# Side-chain replacements in a minibinder against L-2-amino-thiazoline-4-carboxylic acid hydrolase

The target was bacterial L-2-amino-thiazoline-4-carboxylic acid hydrolase.

Target sequence: MTGKPTNKLLYDAIKDRGTAYLMVFRELKARYGEDEAKDVMRSASRAHGLHIGRSLADCAPRDFQCMARGFAKSPDDGSVFCPDIRRLDSTCLEVKMMACPIKDAWVEAGCSEAEIITLLYCASALDEATLEAAGFDYEIELWSPGQEGCCLTRITEKTNL

Starting binder sequence: KRNRSKEEAIRDLVDLYLSKDEVFDKFYKDYRKAEKKGDEKAMQKAHDEFMAKAQELLKEFLK

Structure prediction before any mutation:
Amino acid sequence: MTGKPTNKLLYDAIKDRGTAYLMVFRELKARYGEDEAKDVMRSASRAHGLHIGRSLADCAPRDFQCMARGFAKSPDDGSVFCPDIRRLDSTCLEVKMMACPIKDAWVEAGCSEAEIITLLYCASALDEATLEAAGFDYEIELWSPGQEGCCLTRITEKTNL
Amino acid sequence: KRNRSKEEAIRDLVDLYLSKDEVFDKFYKDYRKAEKKGDEKAMQKAHDEFMAKAQELLKEFLK
């Protein structure tokens, strides 16, 4: 079913990366303050995303099927993040991640909703950079309290003019 | 206990993040190889090795 991961070992491994992300964020915050921690985590996440996004550049300018396979269903054909593809046509890919092991790590660590939102703001820089490097326009709606799953992403052809 | 410049600490934290991705890549390769053989014990072993290594790296960072 679309809302439940089907690859538990891979899910658990990615959840551990979420735990590491949280620990690094909190250490930076303790040493340098929250604004600096956010800046560093977003910068690191962008660097990672730029690397990923270059591998998707052949999907540009409008191969949304390519992006559905390479971005929305990564990793492991959607078995971990459980993408709910809400629109996929010649002009748009819209996907809601119905599971997120990284956010789950933060929930299990006892993070407040405010801290989870801050961490999602930081981590979303990975997707921003991925989509920029892949050559697309995008809109990311971060998860907010009361929603199922995690973030919603809408991808469209880049407007060069 | 380390006396590090702010820039060195930031760089170390970024490198730890990227190093953890390399550890994950090894896990994924070992896991997929075992999965193709249907070897559930090898799948679990790959996972357990990843978790142990990842925790070792994180503990080193937090020292």
């Amino acid at each position: 079913m679309t809302g439940k991961p089907t690859n538990k070992l891979l899910y658990d491994a990615i959840k551990d990366r979420g735990t590491a992300y949280l620990m690094v964020f909190r250490e930076l915050k303790a040493r340098y303050g929250e604004d600096e921690a956010k800046d560093v985590m977003r910068s690191a996440s962008r660097a990672h995303g730029l690397h990923i996004g270059r591998s998707l550049a052949d999907c540009a300018p409008r191969d949304f099927q390519c992006m559905a396979r390479g971005f929305a269903k990564s990793p492991d054909d959607g078995s971990v993040f459980c993408p709910d593809i809400r629109r996929l046509d010649s002009t748009c890919l819209e996907v809601k991640m119905m599971a997120c092991p990284i956010k789950d790590a933060w929930v299990e660590a006892g993070c407040s909703e405010a801290e989870i939102i801050t961490l999602l703001y930081c981590a979303s820089a990975l997707d921003e950079a991925t989509l920029e490097a892949a050559g697309f326009d995008y809109e990311i709606e971060l998860w907010s309290p009361g929603q199922e799953g995690c973030c919603l992403t809408r991808i469209t052809e880049k407007t060069n003019l | 206990k380390r006396n590090r410049s702010k820039e060195e600490a930031i760089r170390d934290l970024v490198d730890l993040y990227l190093s953890k991705d390399e550890v994950f890549d090894k896990f994924y390769k070992d896991y997929r190889k075992a999965e193709k053989k249907g070897d559930e014990k090898a799948m679990q072993k790959a996972h357990d090795e990843f978790m142990a290594k990842a925790q070792e790296l994180l503990k080193e960072f937090l020292k």

All structures here were predicted, and the outcomes were computed from them rather than measured.

1. F24T + F50Y + F61Y ranked far worse than the starting binder and was not kept. In helix 1, F24 had packed against target L10, A13, I14 and R17. In helix 2, F50 had met target A13, and F61 target V24 and E27. The variant could not be placed reliably. Small, polar threonine probably could not cover the largely nonpolar patch under F24, although the tyrosines may have contributed.

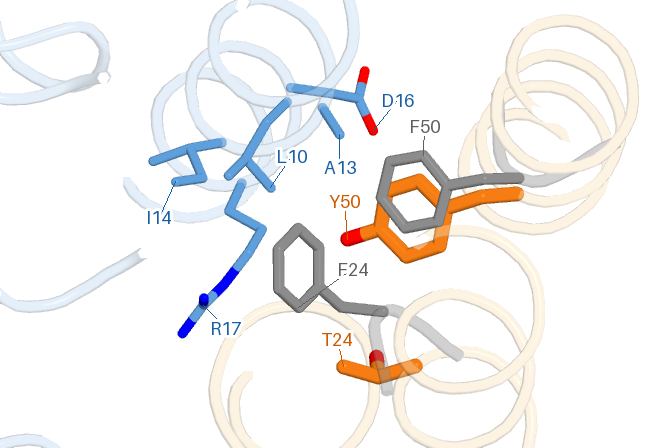
F24T and F50Y near target L10, A13, I14 and R17, with the variant laid onto the earlier pose (old side chains gray, new ones orange, target residues blue). The close-ups each come from a single predicted structure, whose polar contacts are dashed; some don't hold up in repeat predictions, and the text doesn't count them.

2. With R2K + I10V + K20R, the modelled interface improved, and this became the best design so far. In helix 1, the smaller V10 kept isoleucine's contact with target V40 and added target Y32, while R20 preserved the salt bridge to target D16. Position 2, in the N-terminal loop, made no steady contact before or after. Packing elsewhere was both gained and lost, and no single replacement could be credited.

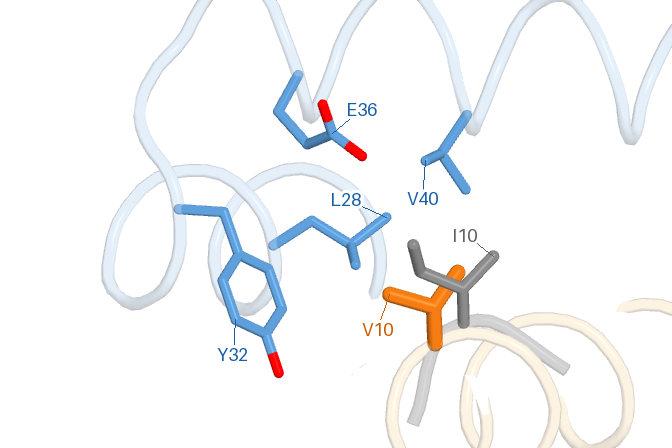
I10V beside target L28, Y32, E36 and V40.

3. V14G + Y31L + F61M was predicted to strengthen binding greatly and was carried forward as the best design so far. In helix 1, G14 only grazed target A44, where valine had packed. L31 gave up tyrosine's hydrogen bond to target N7 but lay against target L9 and L10, a good nonpolar match. M61 lost the contacts with target M23, V24 and E27. The binder shifted, gaining a salt bridge from its K6 to target D39 and a backbone hydrogen bond between its R4 and target Y32. Removing bulk may have let it settle better, though the replacements were not separated.

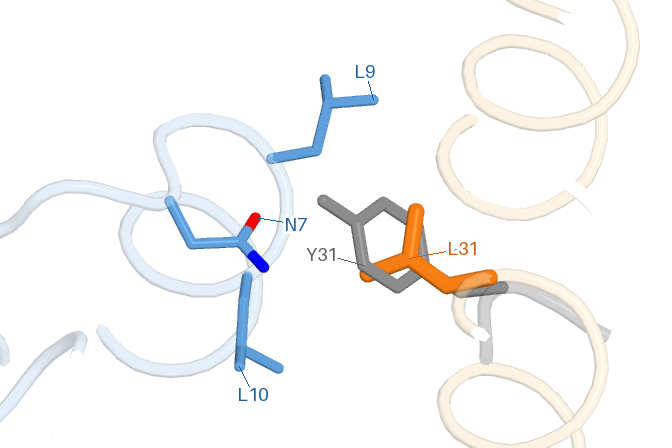
Y31L beside target N7, L9 and L10.

4. K6R + F24I + M51H ranked far below the best design so far and was dropped. R6, early in helix 1, formed salt bridges to target E36 and D39 but lost lysine's packing on target V40. I24 touched target I14 and R17 but no longer L10 or A13, and H51 in helix 2 lost methionine's contact with target D16. The extra charge pairing apparently could not offset the lost packing.

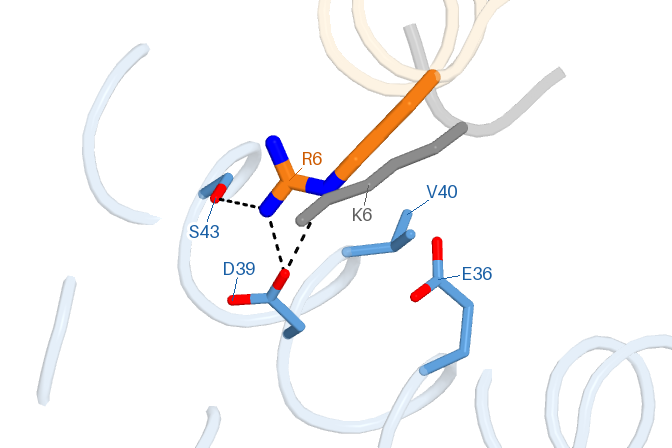
K6R near target E36, D39, V40 and S43.

5. R4Q + Y17H + M43Q left the ranking essentially unchanged and was not adopted. In the loop, Q4 turned a like-charge approach to target R31 into a hydrogen bond. H17 in helix 1 retained tyrosine's packing on target Y21, A44 and H48, losing S45, which suggested that a smaller aromatic ring could serve. Q43 in helix 2 merely brushed target L9, where methionine had packed.

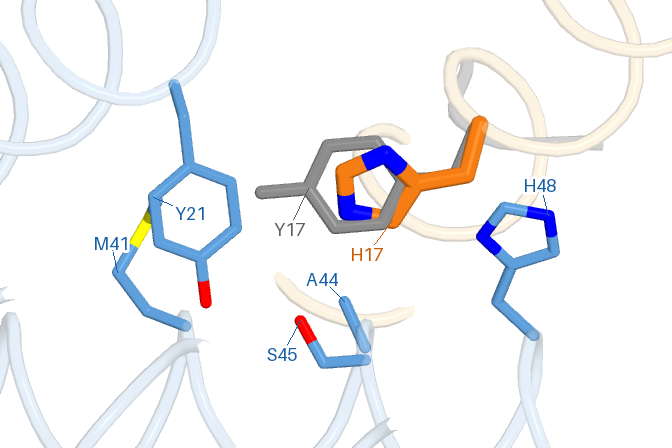
Y17H among target Y21, A44, S45 and H48.

6. The modelled interface deteriorated with L18K + F24K + F50N, which was discarded. K18 in helix 1 kept contact with target H51 but not H48, and N50 hardly reached target A13. K24 lost the packing on target L10, A13 and I14 and brought a positive charge close to target R17. Lost nonpolar cover and charge repulsion were both plausible causes.

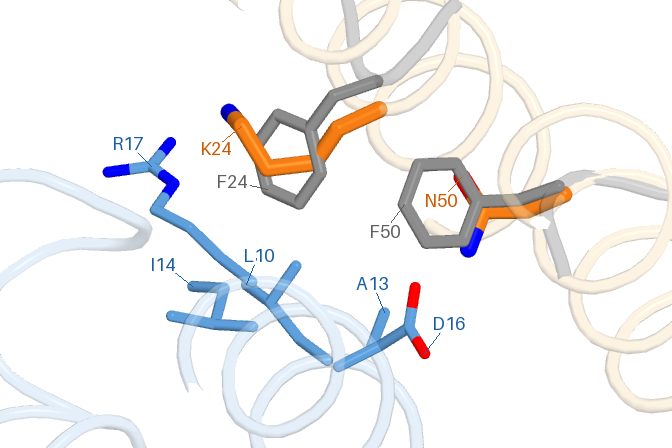
F24K and F50N near target L10, A13, I14 and R17.

7. K2R + Y17H + V23A ranked level with the best design so far and did not displace it. H17 again packed on target Y21, A44 and H48, supporting the view that histidine could stand in for tyrosine. Binder position 2 only grazed target R31 with either side chain, and position 23 in helix 1 had no steady target contact.

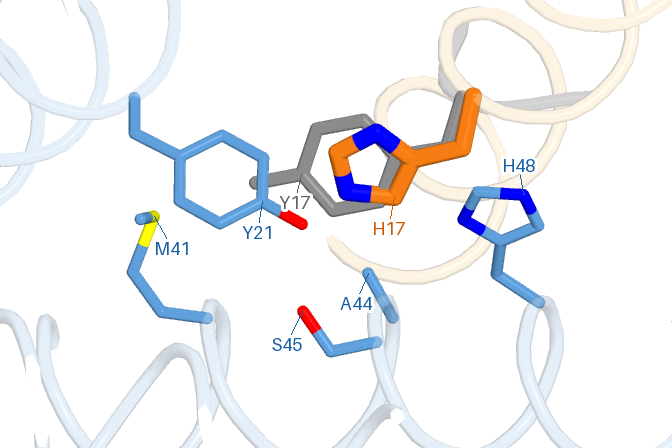
Y17H beside target Y21, A44, S45 and H48.

8. N3I + F50Y + L62I made no appreciable difference to predicted binding and was not kept. I3 in the loop lost a marginal contact with target R31. Y50 still packed on target A13, making F50Y a less likely cause of the first design's decline. At the end of helix 2, I62 preserved leucine's packing on target M23, V24 and E27 and added a backbone hydrogen bond to target R31. The salt bridge from binder R20 to target D16 disappeared without a net penalty.

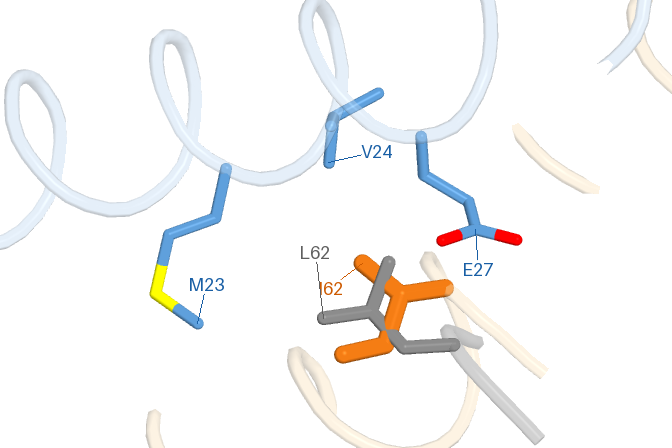
L62I against target M23, V24 and E27.

9. N3F + R20N + F27A was predicted to weaken binding sharply and was set aside. No dependable pose emerged. N3 had scarcely met the target, R20 had paired with target D16, and F27 in helix 1 had covered target L10 and A13. Because the salt bridge had just appeared dispensable, cutting the F27 ring back to a methyl group was the likelier cause.

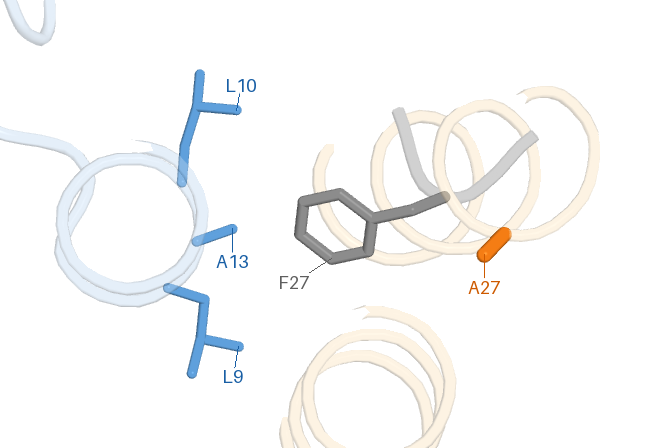
F27A near target L9, L10 and A13, with the variant laid onto the earlier pose.

10. V10A + Y17E + K63Y ranked worse and was not retained. A10 kept contact with target V40 but lost S43. E17 met only target H48, giving up tyrosine's packing on target Y21, A44 and S45. At the C-terminus, Y63 lacked the backbone hydrogen bond that K63 had made with target R31. Unlike histidine, glutamate offered no flat ring at position 17, which may explain part of the decline.

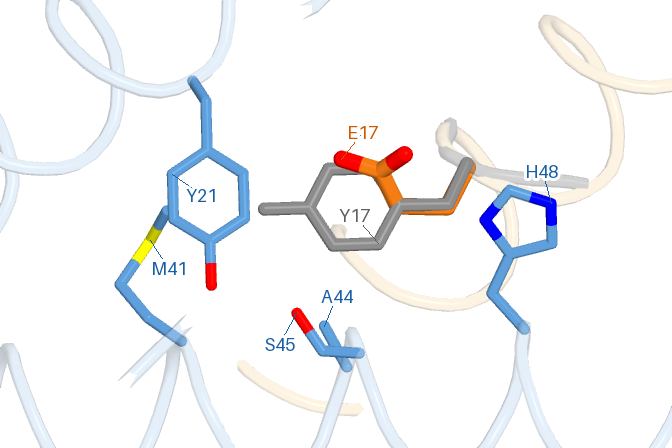
Y17E near target Y21, A44, S45 and H48.

11. With A9Q + Y17K + E35K, all in helix 1, the modelled interface deteriorated severely, and the design was dropped. Its placement on the target was uncertain. A9 had packed on target V40, Y17 had occupied the site by target Y21, and E35 had hydrogen-bonded to target N7. Glutamine may have crowded the first contact, while the lysines removed a ring and reversed a charge, so any of them could have been responsible.

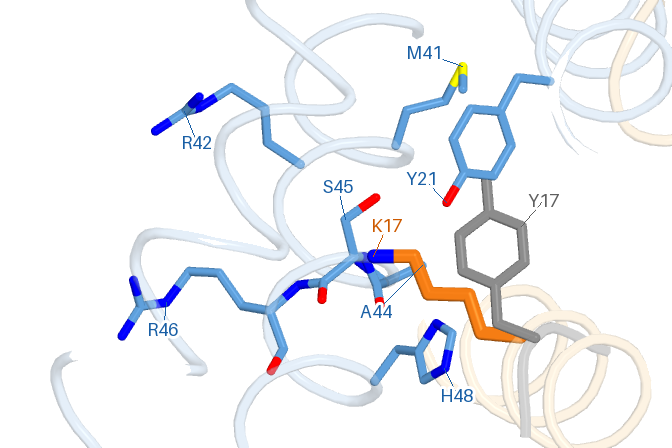
Y17K near target Y21, A44, S45 and H48, with the variant laid onto the earlier pose.

12. D21T + F27I + Y28S also ranked far worse and was discarded. Along helix 1, D21 had packed on target H48 and F27 on target L10 and A13. Y28 had lain against target L10 while hydrogen-bonding to the backbone and side chain of target D76. The variant had no trustworthy pose, but the loss of adjacent aromatic rings probably left the patch around target L10 poorly covered.

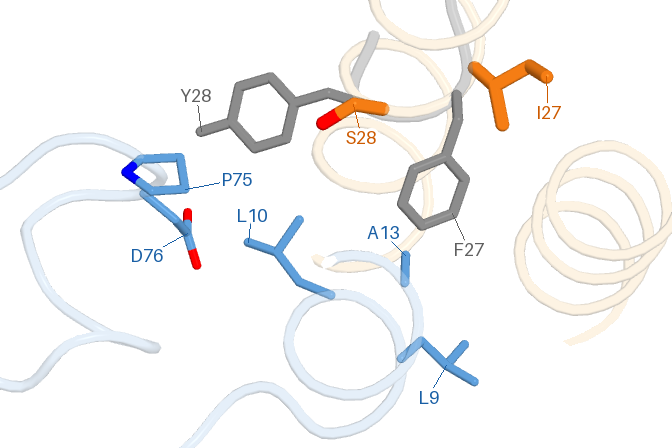
Y28S and F27I near target L10, A13 and D76, with the variant laid onto the earlier pose.

13. R4L + L16Q + Y28H was predicted to weaken binding and was not carried forward. H28 still packed on target L10 but lost all contact with target D76, presumably because histidine lacks tyrosine's reach. The backbone hydrogen bond between binder position 4 and target Y32 also went, and Q16 in helix 1 lost a faint contact with target V24. The cost may therefore have been shared.

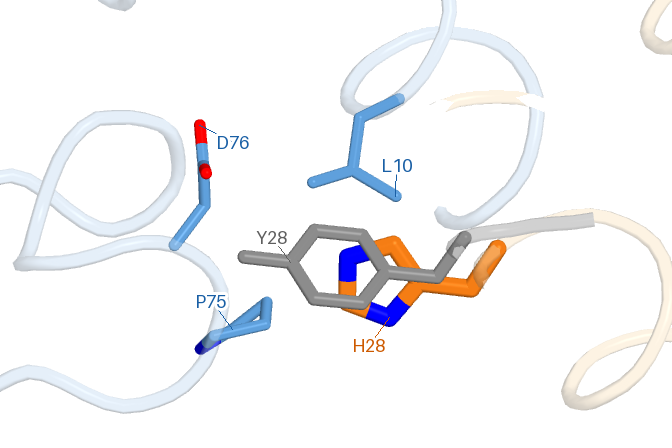
Y28H near target L10, P75 and D76.

14. V10I + G14V + R20K, which restored starting residues, ranked below the best design so far and was not kept. I10 packed on target Y32 and V40 but not S43, V14 regained target A44, and K20 still paired with target D16. However, the bonds from binder R4 to target Y32 and from binder K6 to target D39 were lost, as was the packing of binder L13 on target M41. This suggested that smaller residues at positions 10 and 14 let helix 1 seat better, although position 20 changed too.

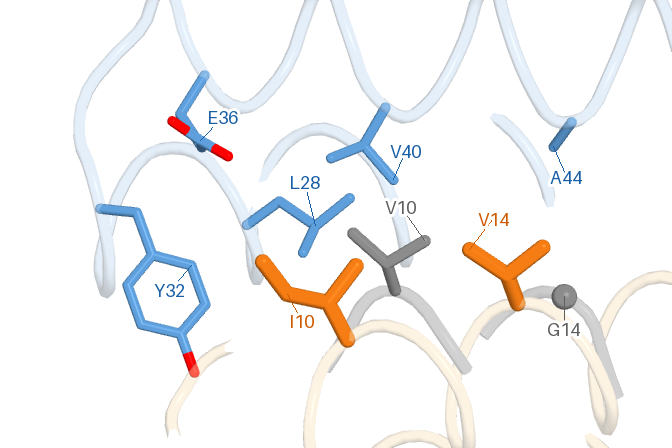
V10I and G14V near target Y32, V40 and A44, with the old binder laid onto the new pose.

15. Y17G + Y28K + H47L ranked far worse and was abandoned. The prediction offered no reliable binding arrangement. The replacements removed the rings that had met target Y21 and D76, along with H47 in helix 2, which had packed on target L9, D12 and A13 and hydrogen-bonded to the L9 backbone. Losing both tyrosines was a plausible cause, given the earlier results at those positions.

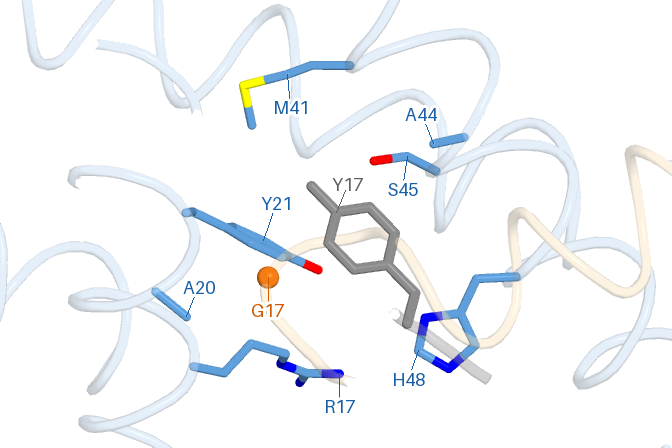
Y17G near target Y21, A44, S45 and H48, with the variant laid onto the earlier pose.

16. L18Q + Q44M + F50W gave a poorer modelled interface and was not adopted. Q18 kept contact with target H51 but lost H48. In helix 2, M44 packed on target L9, which glutamine had only grazed, and W50 remained on target A13. Tryptophan may have been too bulky there, but the contacts did not clearly explain the decline.

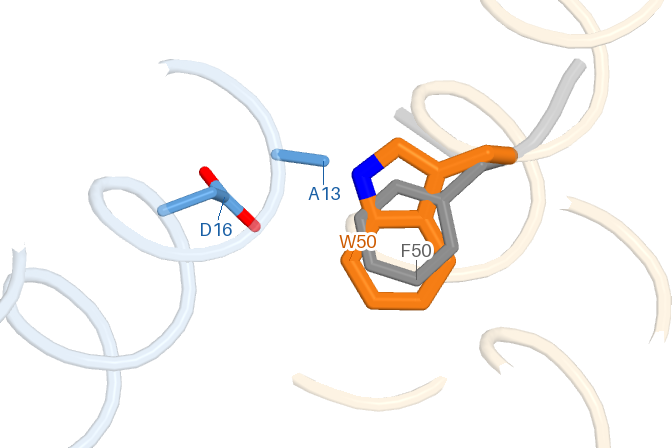
F50W beside target A13 and D16.

17. N3D + L18N + H47L ranked about the same as the best design so far, which stayed in place. D3 made no steady contact, and N18 left target H51 and only skimmed H48. L47 lost histidine's hydrogen bond and its contact with target D12 but still packed on target L9 and A13. Nonpolar cover thus seemed sufficient at position 47, pointing further to the tyrosines in design 15.

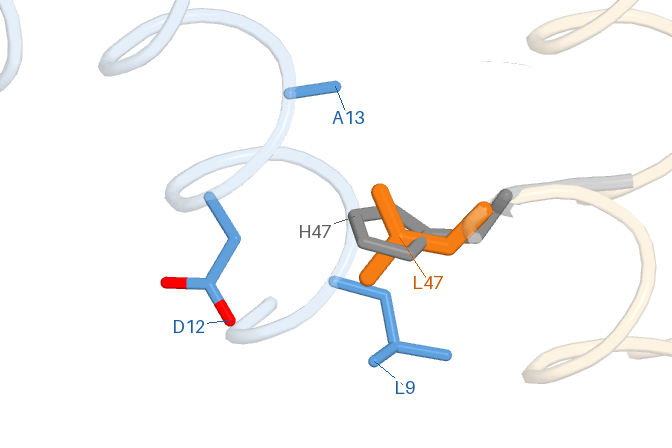
H47L against target L9, D12 and A13.

18. Predicted binding was about unchanged by N3M + L18A + Q44T, and it was not kept. M3 packed on target L28 and took over from binder R4 the backbone hydrogen bond to target Y32. A18 made no steady contact, and T44, like glutamine, only brushed target L9. Binder L18 therefore appeared to contribute little. As in designs 8 and 17, binder Y28 lost its hydrogen bond to the target D76 side chain without a net cost.

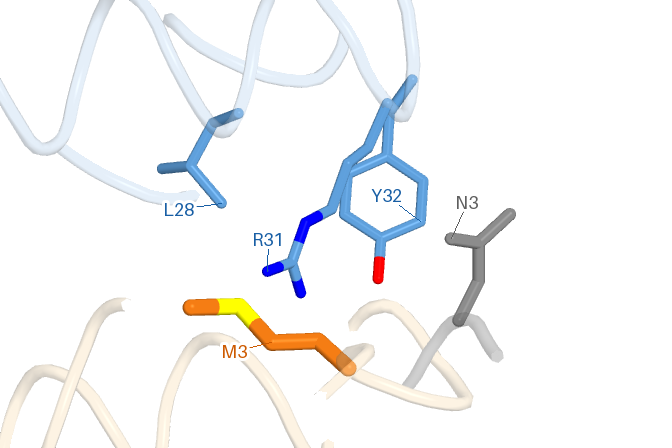
N3M near target L28, R31 and Y32.

19. With N3W + F27V + L62D, predicted binding weakened greatly, and the design was dropped. W3 made no steady contact, and V27 lost the packing on target L10 and A13. D62 left target M23, V24 and E27 and, in a shifted pose, lay near the like-charged target D16. Binder L13 also lost target M41 and A44. Shrinking one nonpolar anchor and charging another probably unseated the binder.

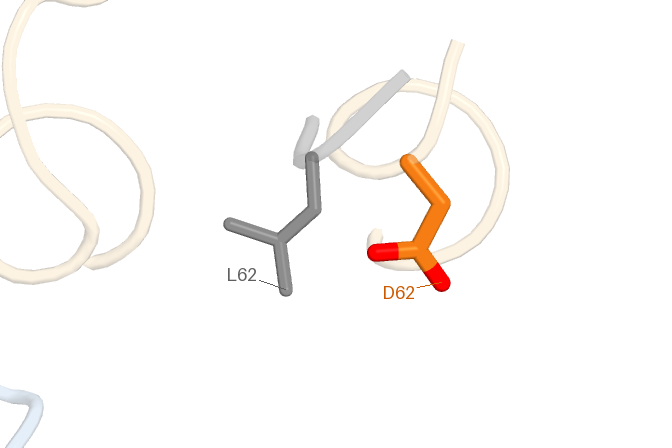
L62D, with the old binder laid onto the new pose and no target residue close enough to be drawn.

Design 3 was the best overall. It carried R2K + I10V + V14G + K20R + Y31L + F61M, ranked far better than the starting binder and had a confidently predicted interface.

Final binder sequence: KKNRSKEEAVRDLGDLYLSRDEVFDKFYKDLRKAEKKGDEKAMQKAHDEFMAKAQELLKEMLK

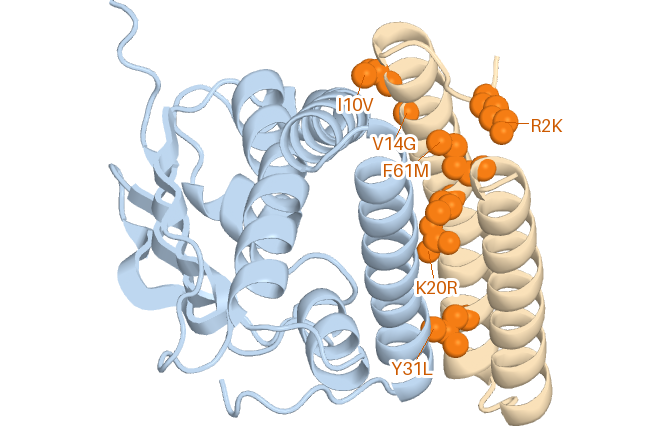
The final complex, with the target pale blue, the binder pale orange and side chains that differ from the start shown as orange spheres.

The predictions favored aromatic anchors along binder helix 1, although every replacement was made alongside others and these assignments remain inferences. Phenylalanines at positions 24 and 27 covered the patch around target L10 and A13, and every design that replaced either ranked worse. Position 17 suited tyrosine or histidine against target Y21, A44 and H48. Position 28 suited tyrosine, which spanned target L10 and D76.

Around these anchors, the predictions favored valine at binder position 10 and glycine at 14, facing target V40 and A44, together with leucine at 31 against target L9 and L10. In helix 2, they accepted histidine or leucine at 47, phenylalanine or tyrosine at 50, and leucine or isoleucine at 62 against target M23 and V24. Binder K6 and R20 complemented target D39 and D16, but individual polar bonds seemed less decisive than packing, and binder positions 3 and 18 tolerated several side chains. The changes to avoid were shrinking the aromatic anchors, restoring bulk at positions 10 and 14, and putting charge on the packing positions 17, 24, 28 and 62.